# Side-chain swaps in a minibinder against a DUF1798 family protein

The target, a DUF1798 family protein from Bacillales: MLDKIYMETLTVQLLQFTEKADKIYESVREEGKERDFYREVKPFVDEVDAVLKLWTPNMREWMKAEEFTHLFPQQIEQTANNLADVVVQAFFPKTSYKRFKSHIQSVRFILQNVLTEIQHKL

The starting design, a 67-residue minibinder: NDEELEKQISEARIAAIAAIHKLEKKKEKAKENGESEKDIEEVEQEIADVFESYRKVVEKLDKEKDQ

Modelled complex:
């Protein structure tokens, strides 16, 4: 049974992760220093992965059961994959600024649309 | 193209995370079995090597796109 408030919560969490990754990247890029894998990288990546593993399949099934007006299932899969990539790459000082920011903007845009549609269905 | 590049980056991440997860389980089992600190440090170095290899792959793919 789908819990729409639960899905709203997960989507908000993913948006928060997106903004945190963006801030991490700006700091890492400015400092030019690697972050500690066990203290910073792994905990954040694992936290994001855990939420994505809940969100992605539930969104996939929900979109089969209900119409989403401005979203397609491929966008959900693409966004989940892009977020998983950027949260790791945020820790690499040599990650392309243009590519990283383009991916952050794309992820943010889709997640905001998802959130809006979920809230409309509550 | 951009879709193929993004697929390759994603596949590299998935493979690296899976390898690291397997090595983390190996490390946990080594601790439970009372293996030496040197043996545990060797597993930790393997994890660091996997992460470093992943970073190098992504950086190489990133440069190929920017050419």
């Amino acid at each position: 049974m789908l819990d729409k408030i639960y899905m709203e919560t997960l989507t908000v969490q993913l948006l928060q992760f997106t903004e945190k990754a963006d801030k991490i990247y700006e700091s890492v890029r400015e400092e030019g220093k690697e972050r500690d894998f066990y203290r910073e990288v792994k905990p954040f990546v694992d936290e994001v992965d855990a939420v994505l593993k809940l969100w992605t399949p539930n969104m996939r099934e929900w979109m089969k059961a209900e119409e989403f007006t401005h979203l397609f299932p491929q966008q959900i899969e693409q966004t989940a994959n892009n977020l998983a990539d950027v949260v790791v790459q945020a820790f690499f000082p040599k990650t392309s600024y243009k590519r990283f920011k383009s991916h952050i903007q794309s992820v943010r845009f889709i997640l905001q649309n998802v959130l809006t549609e979920i809230q409309h269905k509550l | 193209n951009d879709e193929e590049l993004e697929k390759q980056i994603s596949e590299a991440r998935i493979a690296a995370i899976a390898a690291i997860h397997k090595l983390e389980k190996k490390k946990e089992k080594a601790k439970e079995n009372g293996e030496s600190e040197k043996d545990i440090e060797e597993v930790e170095q393997e994890i660091a090597d996997v992460f470093e290899s992943y970073r190098k792959v992504v950086e190489k793919l990133d440069k190929e796109k920017d050419q």

The site has a nonpolar patch formed by the target's Phe37, Val41, Val88 and Phe92. Around it lie polar and charged target residues, including Asn81, Asp85, Gln89, Arg99 and His103 in helices, and Glu34, Lys94 and Ser96 in loops. The binder's first helix meets Asn81 and Asp85, while its second crosses the patch and reaches the loop from Phe92 to Ser96.

All structures and outcomes here are computed rather than measured, with each effect judged by comparing predicted interfaces. Every trial makes its swaps in the running best binder, which at first is the starting design.

## Val58Phe

What happens when Val58, which rests against the target's Gln89 from the binder's second helix, becomes phenylalanine?

Predicted binding is much stronger, and the variant becomes the running best. Phe58 keeps the contact with Gln89 and also reaches the target's Phe92 and Thr95, so the ring probably fills space that valine leaves empty. Elsewhere, the binder's Ser10 and Asp66 gain hydrogen bonds to the target's Asp85 and Ser96, respectively.

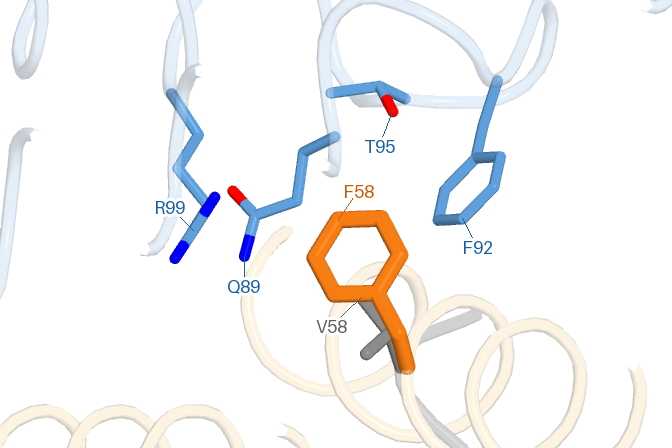
Val58Phe, with the old side chain in gray, the new one in orange, and the target's Gln89, Phe92, Thr95 and Arg99 in blue. Each close-up shows one of several predicted models, with close polar atoms joined by dashes; the text counts only contacts that most of the models share.

## Glu59Tyr

The binder's Glu59 lies against Lys94 in the target's loop. What does a tyrosine do here?

The swap is predicted to be tolerated, with no real gain, and is not kept. Tyr59 touches the target's Phe92 and Lys94 and hydrogen-bonds to the Lys94 backbone. The contacts do not explain why these additions bring no benefit.

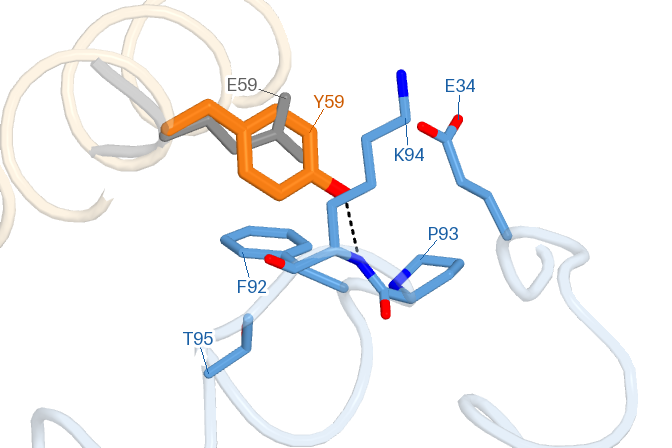
Glu59Tyr beside the target's Glu34, Phe92 and Lys94.

## Phe51Leu

The binder's Phe51 sits among the target's Phe37, Val41, Val88 and Phe92. How does leucine compare?

It scores far below the running best, so phenylalanine stays. The variant cannot be placed reliably on the target. Leucine is also nonpolar, but it may be too small to span the patch as a flat aromatic ring does.

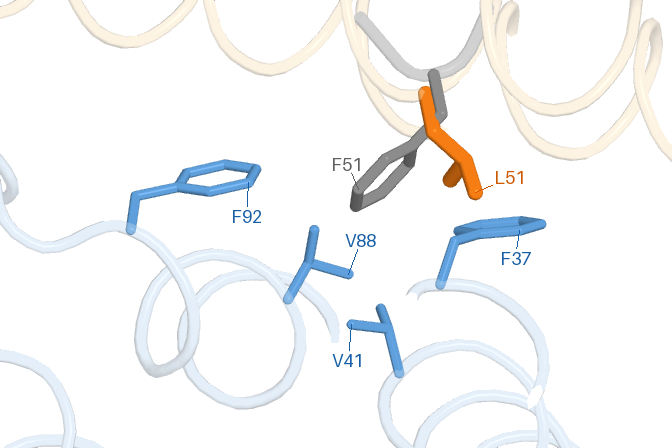
Phe51Leu, overlaid on the earlier design's pose, with the target's Phe37, Val41, Val88 and Phe92.

## Arg13Ile and Tyr54Thr

On the binder's first helix, Arg13 forms a salt bridge with the target's Asp85, hydrogen-bonds to Asn81 and touches Ala84. On the second, Tyr54 covers the target's Val88 and Phe92 and hydrogen-bonds to Gln89. What if they become isoleucine and threonine?

The pair is predicted to be very damaging and is dropped. No dependable arrangement of the complex emerges. Both replacements are short and branch near the backbone, which could cost reach and helix stability, but their effects cannot be separated.

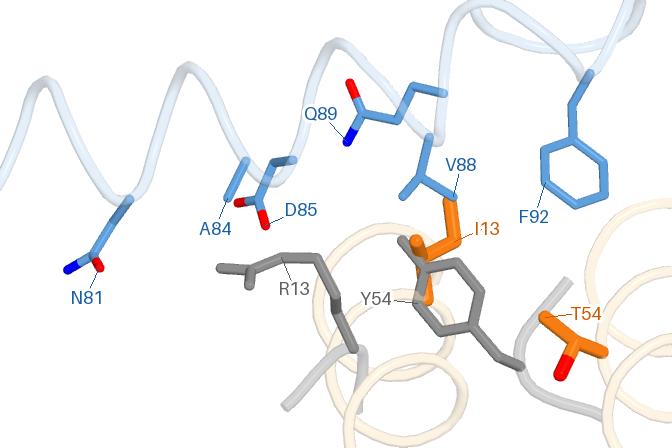
Arg13Ile and Tyr54Thr near the target's Asn81, Asp85, Val88, Gln89 and Phe92.

## Glu6Lys and Ile47Val

The binder's Glu6 pairs with the target's Arg99 and hydrogen-bonds to His103, though it lies near the similarly charged Asp85. The binder's Ile47 touches the target's Phe37. What follows from lysine at 6 and valine at 47?

Predicted binding is far weaker, and neither swap is kept. The binder's position becomes uncertain. Lysine may repel the target's Arg99, and valine offers Phe37 less surface; either or both could be responsible.

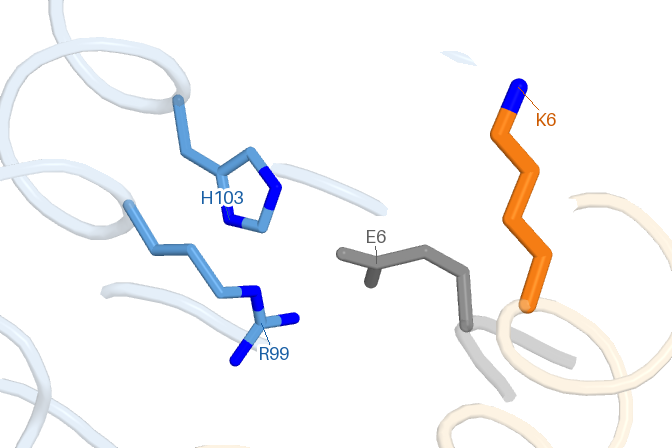
Glu6Lys with the target's Arg99 and His103.

## Glu6Ala and Arg55Val

Suppose the binder's Glu6, partner of the target's Arg99 and His103, becomes alanine instead. What if the binder's Arg55, which forms a salt bridge with the target's Glu34 and leans on Phe92, also becomes valine?

The variant is predicted to bind more weakly and is set aside. Ala6 makes no lasting contact, and Val55 retains only the target's Phe92. The binder's Tyr54 also loses its hold on the target's Gln89 and Phe92. The missing charge pairs are a plausible cause, though neither swap is tested alone.

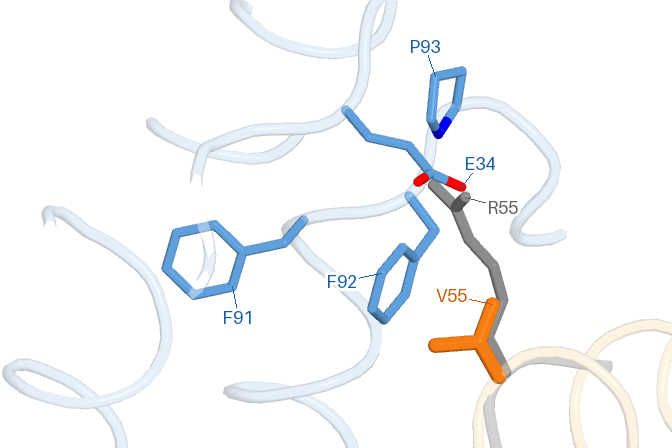
Arg55Val with the target's Glu34, Phe91, Phe92 and Pro93.

## Phe51Ala

How does the design fare with alanine in place of the binder's Phe51, the ring that meets the target's Phe37, Val41, Val88 and Phe92?

The swap is predicted to destabilize the complex greatly and is discarded. The prediction settles on no clear binding position. A lone methyl group presumably leaves most of the nonpolar patch uncovered.

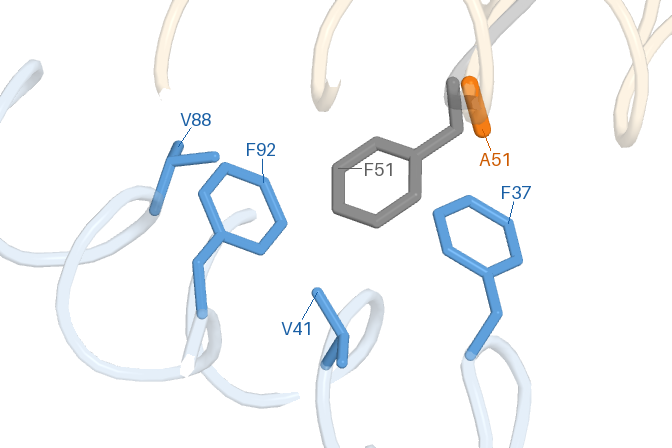
Phe51Ala, superimposed on the earlier design's pose, with the target's Phe37, Val41, Val88 and Phe92.

## Asp62Pro

Late in the binder's second helix, Asp62 hydrogen-bonds to the backbone of the target's Ser96 and forms a salt bridge with Arg99. What is the effect of proline?

The variant scores far below the running best, and aspartate stays. Its placement is too uncertain for contacts to be read. Proline cannot supply aspartate's polar interactions, and because it lacks a backbone amide hydrogen it may also distort the helix.

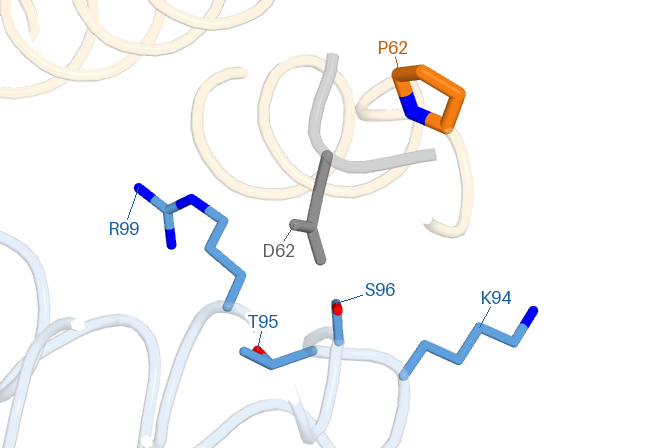
Asp62Pro, laid over the earlier design's pose, with the target's Lys94, Thr95, Ser96 and Arg99.

## Arg55Pro and Phe58Leu

The binder's Arg55 engages the target's Glu34 and Phe92, and the binder's Phe58 meets the target's Gln89, Phe92 and Thr95. What comes of changing them to proline and leucine?

Together they are predicted to be highly damaging, and both are left behind. No trustworthy bound structure results. Proline could kink the second helix, and leucine may fill less space than the ring, but the share of each is unknown.

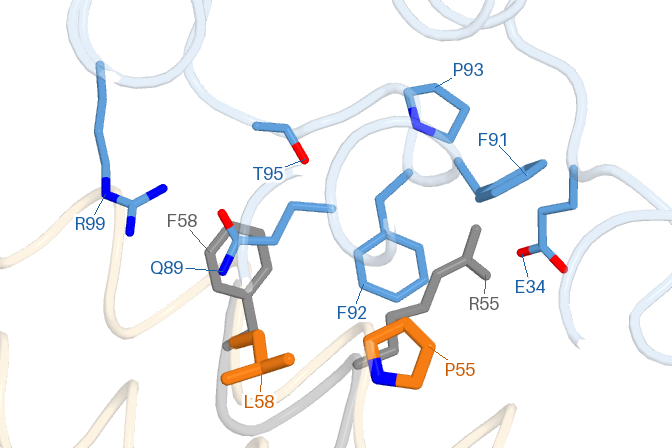
Arg55Pro and Phe58Leu, overlaid on the earlier design's pose, with the target's Glu34, Gln89, Phe92 and Thr95.

## Phe51Asn

What if the binder's Phe51, in contact with the target's Phe37, Val41, Val88 and Phe92, becomes asparagine?

Predicted binding is much weaker, so the running best stands. The binder finds no convincing position. A small polar amide is probably a poor match for side chains that offer it no hydrogen-bond partners.

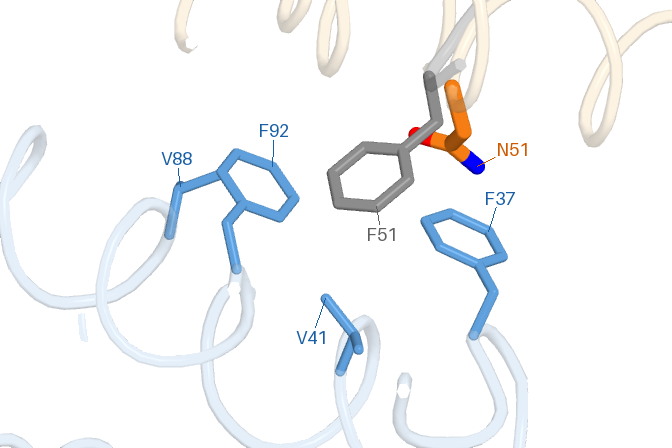
Phe51Asn, placed on the earlier design's pose, with the target's Phe37, Val41, Val88 and Phe92.

## Arg13Met and Ile47Tyr

The binder's Arg13 bonds with the target's Asn81 and Asp85, while the binder's Ile47 rests on the target's Phe37. How do methionine at 13 and tyrosine at 47 perform?

They score far below the running best and are not carried forward. The modelled complex is too doubtful to show new contacts. Methionine has much of arginine's length without its charge, and tyrosine might crowd the target's Phe37, but this trial isolates neither effect.

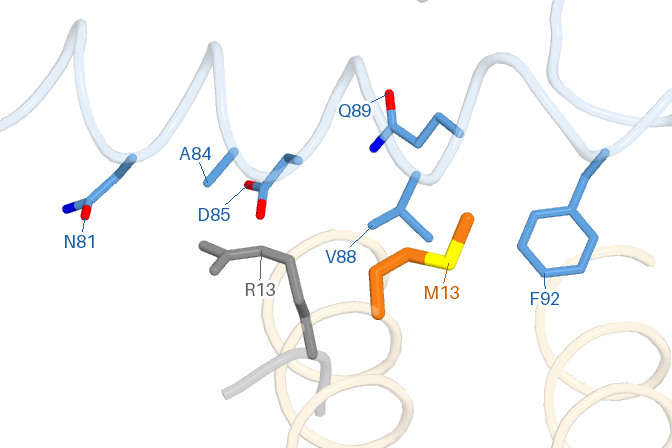
Arg13Met near the target's Asn81, Ala84, Asp85 and Val88.

## Asp62His

The binder's Asp62 links the backbone of the target's Ser96 with the charge of Arg99. What changes with histidine?

The variant is predicted to bind far more weakly and is dropped. His62 touches and hydrogen-bonds to the target's Arg99, but the salt bridge and the Ser96 bond are gone. Hydrogen bonds from the binder's Glu6 and Asp66 disappear too. A compact carboxylate seems to fit the end of this loop better than a ring does.

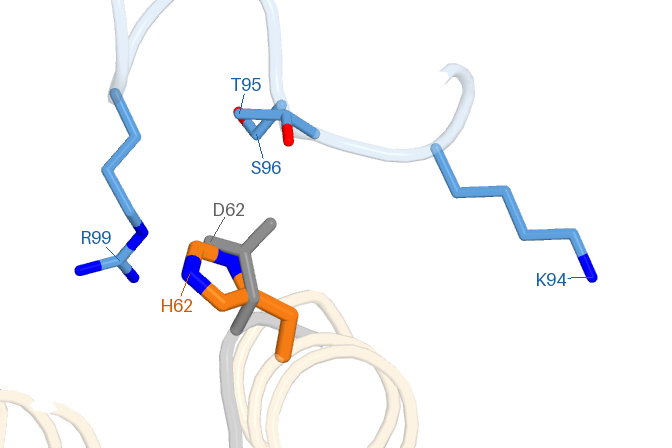
Asp62His with the target's Lys94, Thr95, Ser96 and Arg99.

## Glu6Trp and Phe51Trp

The binder's Glu6 contacts the target's Arg99 and His103, and the binder's Phe51 covers the nonpolar patch. What happens when both become tryptophan?

The pair is predicted to destabilize the complex and is not kept. Trp6 lies against the target's Gln89, Arg99 and His103 without glutamate's polar bonds, while Trp51 meets the same residues as phenylalanine. The binder's Tyr54 and Asp66 lose hydrogen bonds, so the added bulk at either position may shift the fit.

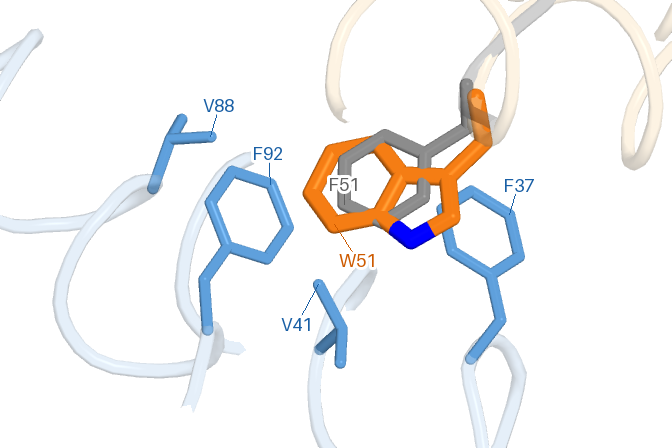
Phe51Trp among the target's Phe37, Val41, Val88 and Phe92.

## Asp39Ala and Ala48Leu

Neither Asp39 nor Ala48, both on the binder's second helix, is in steady contact with the target. What do alanine at 39 and leucine at 48 do?

The combination is predicted to be advantageous, and both swaps enter the running best. Leu48 reaches the target's Phe37 and Tyr38, while Ala39 still makes no lasting contact. The gain comes despite loss of the salt bridge between the binder's Asp62 and the target's Arg99. Added nonpolar packing is a likely reason, but alanine may also favor the helix, so neither swap can take sole credit.

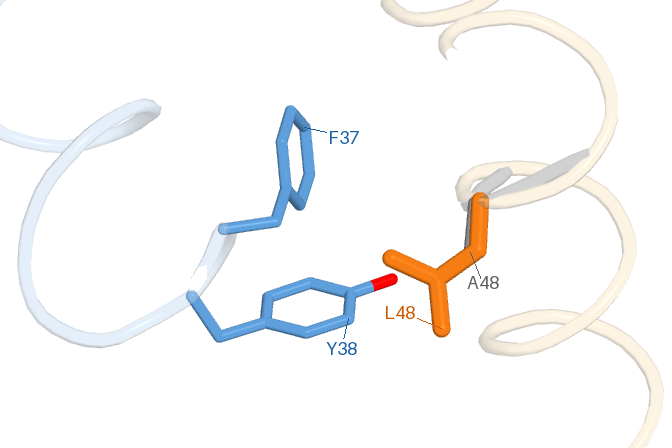
Ala48Leu beside the target's Phe37 and Tyr38.

## Glu44Gln

The binder's Glu44 lies against the target's Tyr38 and hydrogen-bonds to it through the binder's backbone. How does glutamine compare?

Predicted binding is essentially unchanged, and glutamate stays. Gln44 makes the same contacts, which suggests that they do not depend on the side chain's charge.

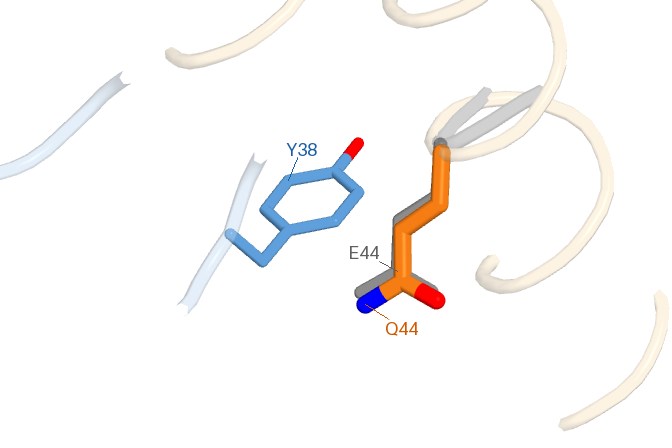
Glu44Gln with the target's Tyr38.

## Arg13Tyr

The binder's Arg13 hydrogen-bonds to the side chain and backbone of the target's Asn81, touches Ala84 and pairs with Asp85. What does tyrosine do in its place?

The swap is predicted to be severely damaging and is discarded. Tyr13 still lies against the target's Ala84 and Asp85 and hydrogen-bonds to the Ala84 backbone. However, the salt bridge is gone, and both this position and the binder's Ser10 lose their bonds to the target's Asn81. Packing apparently cannot replace that charged network.

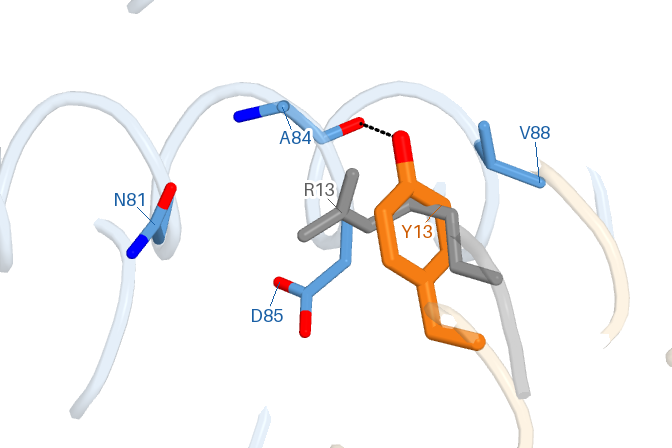
Arg13Tyr with the target's Asn81, Ala84, Asp85 and Val88.

## Arg55Lys

What if the binder's Arg55, which pairs with the target's Glu34 and lies along Phe92, becomes lysine?

The variant scores about level with the running best, which keeps arginine. Lys55 preserves both the salt bridge and the contact with the target's Phe92. Either long, positive side chain seems able to serve here.

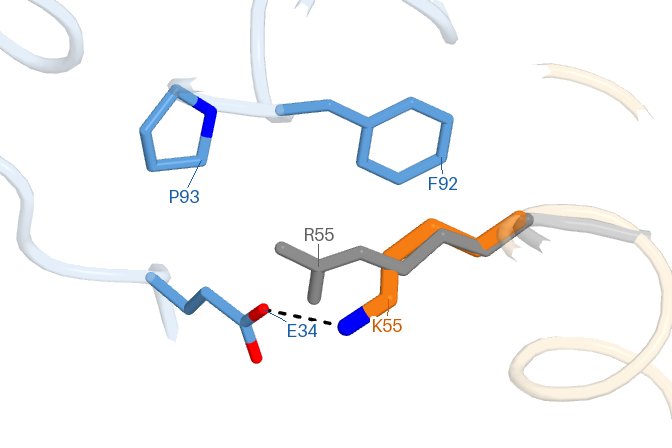
Arg55Lys with the target's Glu34, Phe92 and Pro93.

## Ile9Met and Arg13Gln

The binder's Ile9 only grazes the target's Asp85, Gln89 and Arg99. One helical turn away, its Arg13 bonds with the target's Asn81 and Asp85. What results from methionine at 9 and glutamine at 13?

The variant is predicted to bind much more weakly, and neither swap is kept. Met9 rests on the target's Arg99. Gln13 hydrogen-bonds to the target's Asp85, Gln89 and Ala84 backbone, but has no salt bridge or link to Asn81. Loss of the charge would fit every swap tried at 13, although methionine may contribute here.

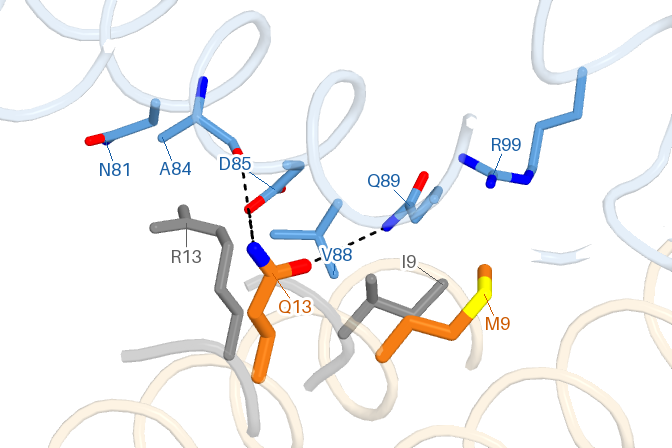
Ile9Met and Arg13Gln near the target's Asn81, Ala84, Asp85, Gln89 and Arg99.

## Lys65Leu

Near the end of the binder's second helix, Lys65 lies against the target's Arg99. What is the effect of leucine?

The swap is predicted to stabilize the complex and joins the running best. Leu65 keeps the contact, and the binder's Asp62 regains its salt bridge with the target's Arg99, though the binder's Glu6 and Tyr54 lose hydrogen bonds. Leucine probably helps by packing against the arginine without placing another positive charge beside it.

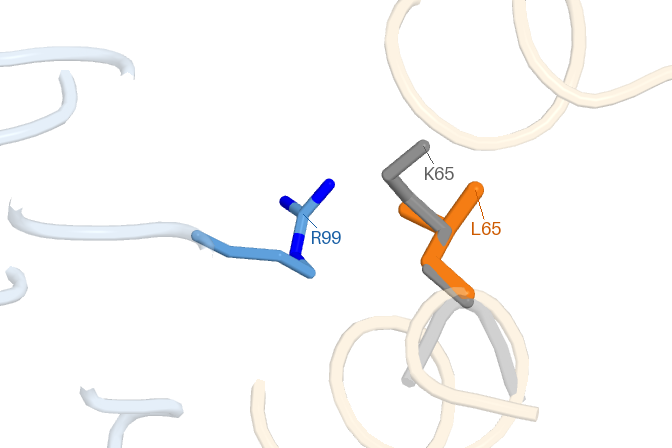
Lys65Leu beside the target's Arg99.

## Val58Phe, Asp39Ala, Ala48Leu and Lys65Leu together

The best design overall carries these four swaps and scores far above the start, with a confidently predicted interface.

Its sequence: NDEELEKQISEARIAAIAAIHKLEKKKEKAKENGESEKAIEEVEQEILDVFESYRKVFEKLDKELDQ

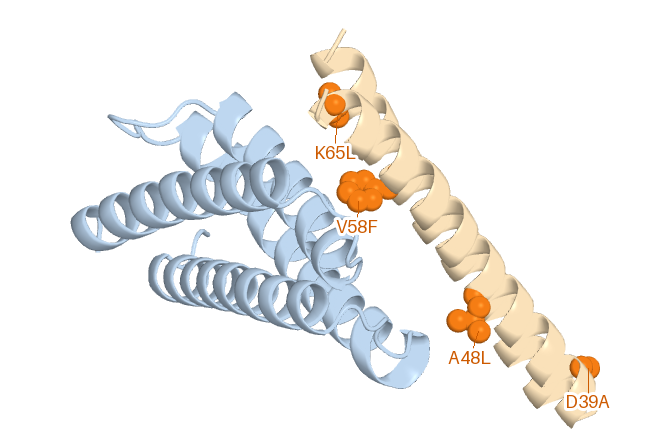
The whole final complex, with the target in pale blue, the binder in pale orange and the side chains that differ from the start as orange spheres.

## What does this target want from a binder?

The predictions favor large nonpolar side chains along the binder's second helix. Phe51 covers the target's Phe37, Val41, Val88 and Phe92, with the binder's Tyr54 alongside, and phenylalanine at 58 extends the packing to the target's Thr95. Leucine at 48, tested only together with alanine at 39, adds contact with the target's Phe37 and Tyr38.

Around this core, they favor complementary charges: arginine at binder position 13 for the target's Asp85 and Asn81, arginine or lysine at 55 for the target's Glu34, and aspartate at 62 for the target's Ser96 and Arg99. Beside that same Arg99, leucine is preferred to lysine at 65. Glutamate at 6 also appears useful, though it is never changed alone.

The predictions argue against smaller or polar side chains at 51, uncharged replacements at 13, histidine at 62, and proline within the second helix. They also give no reason to add contacts for their own sake, since tyrosine at 59 touches more of the target with no gain in predicted binding.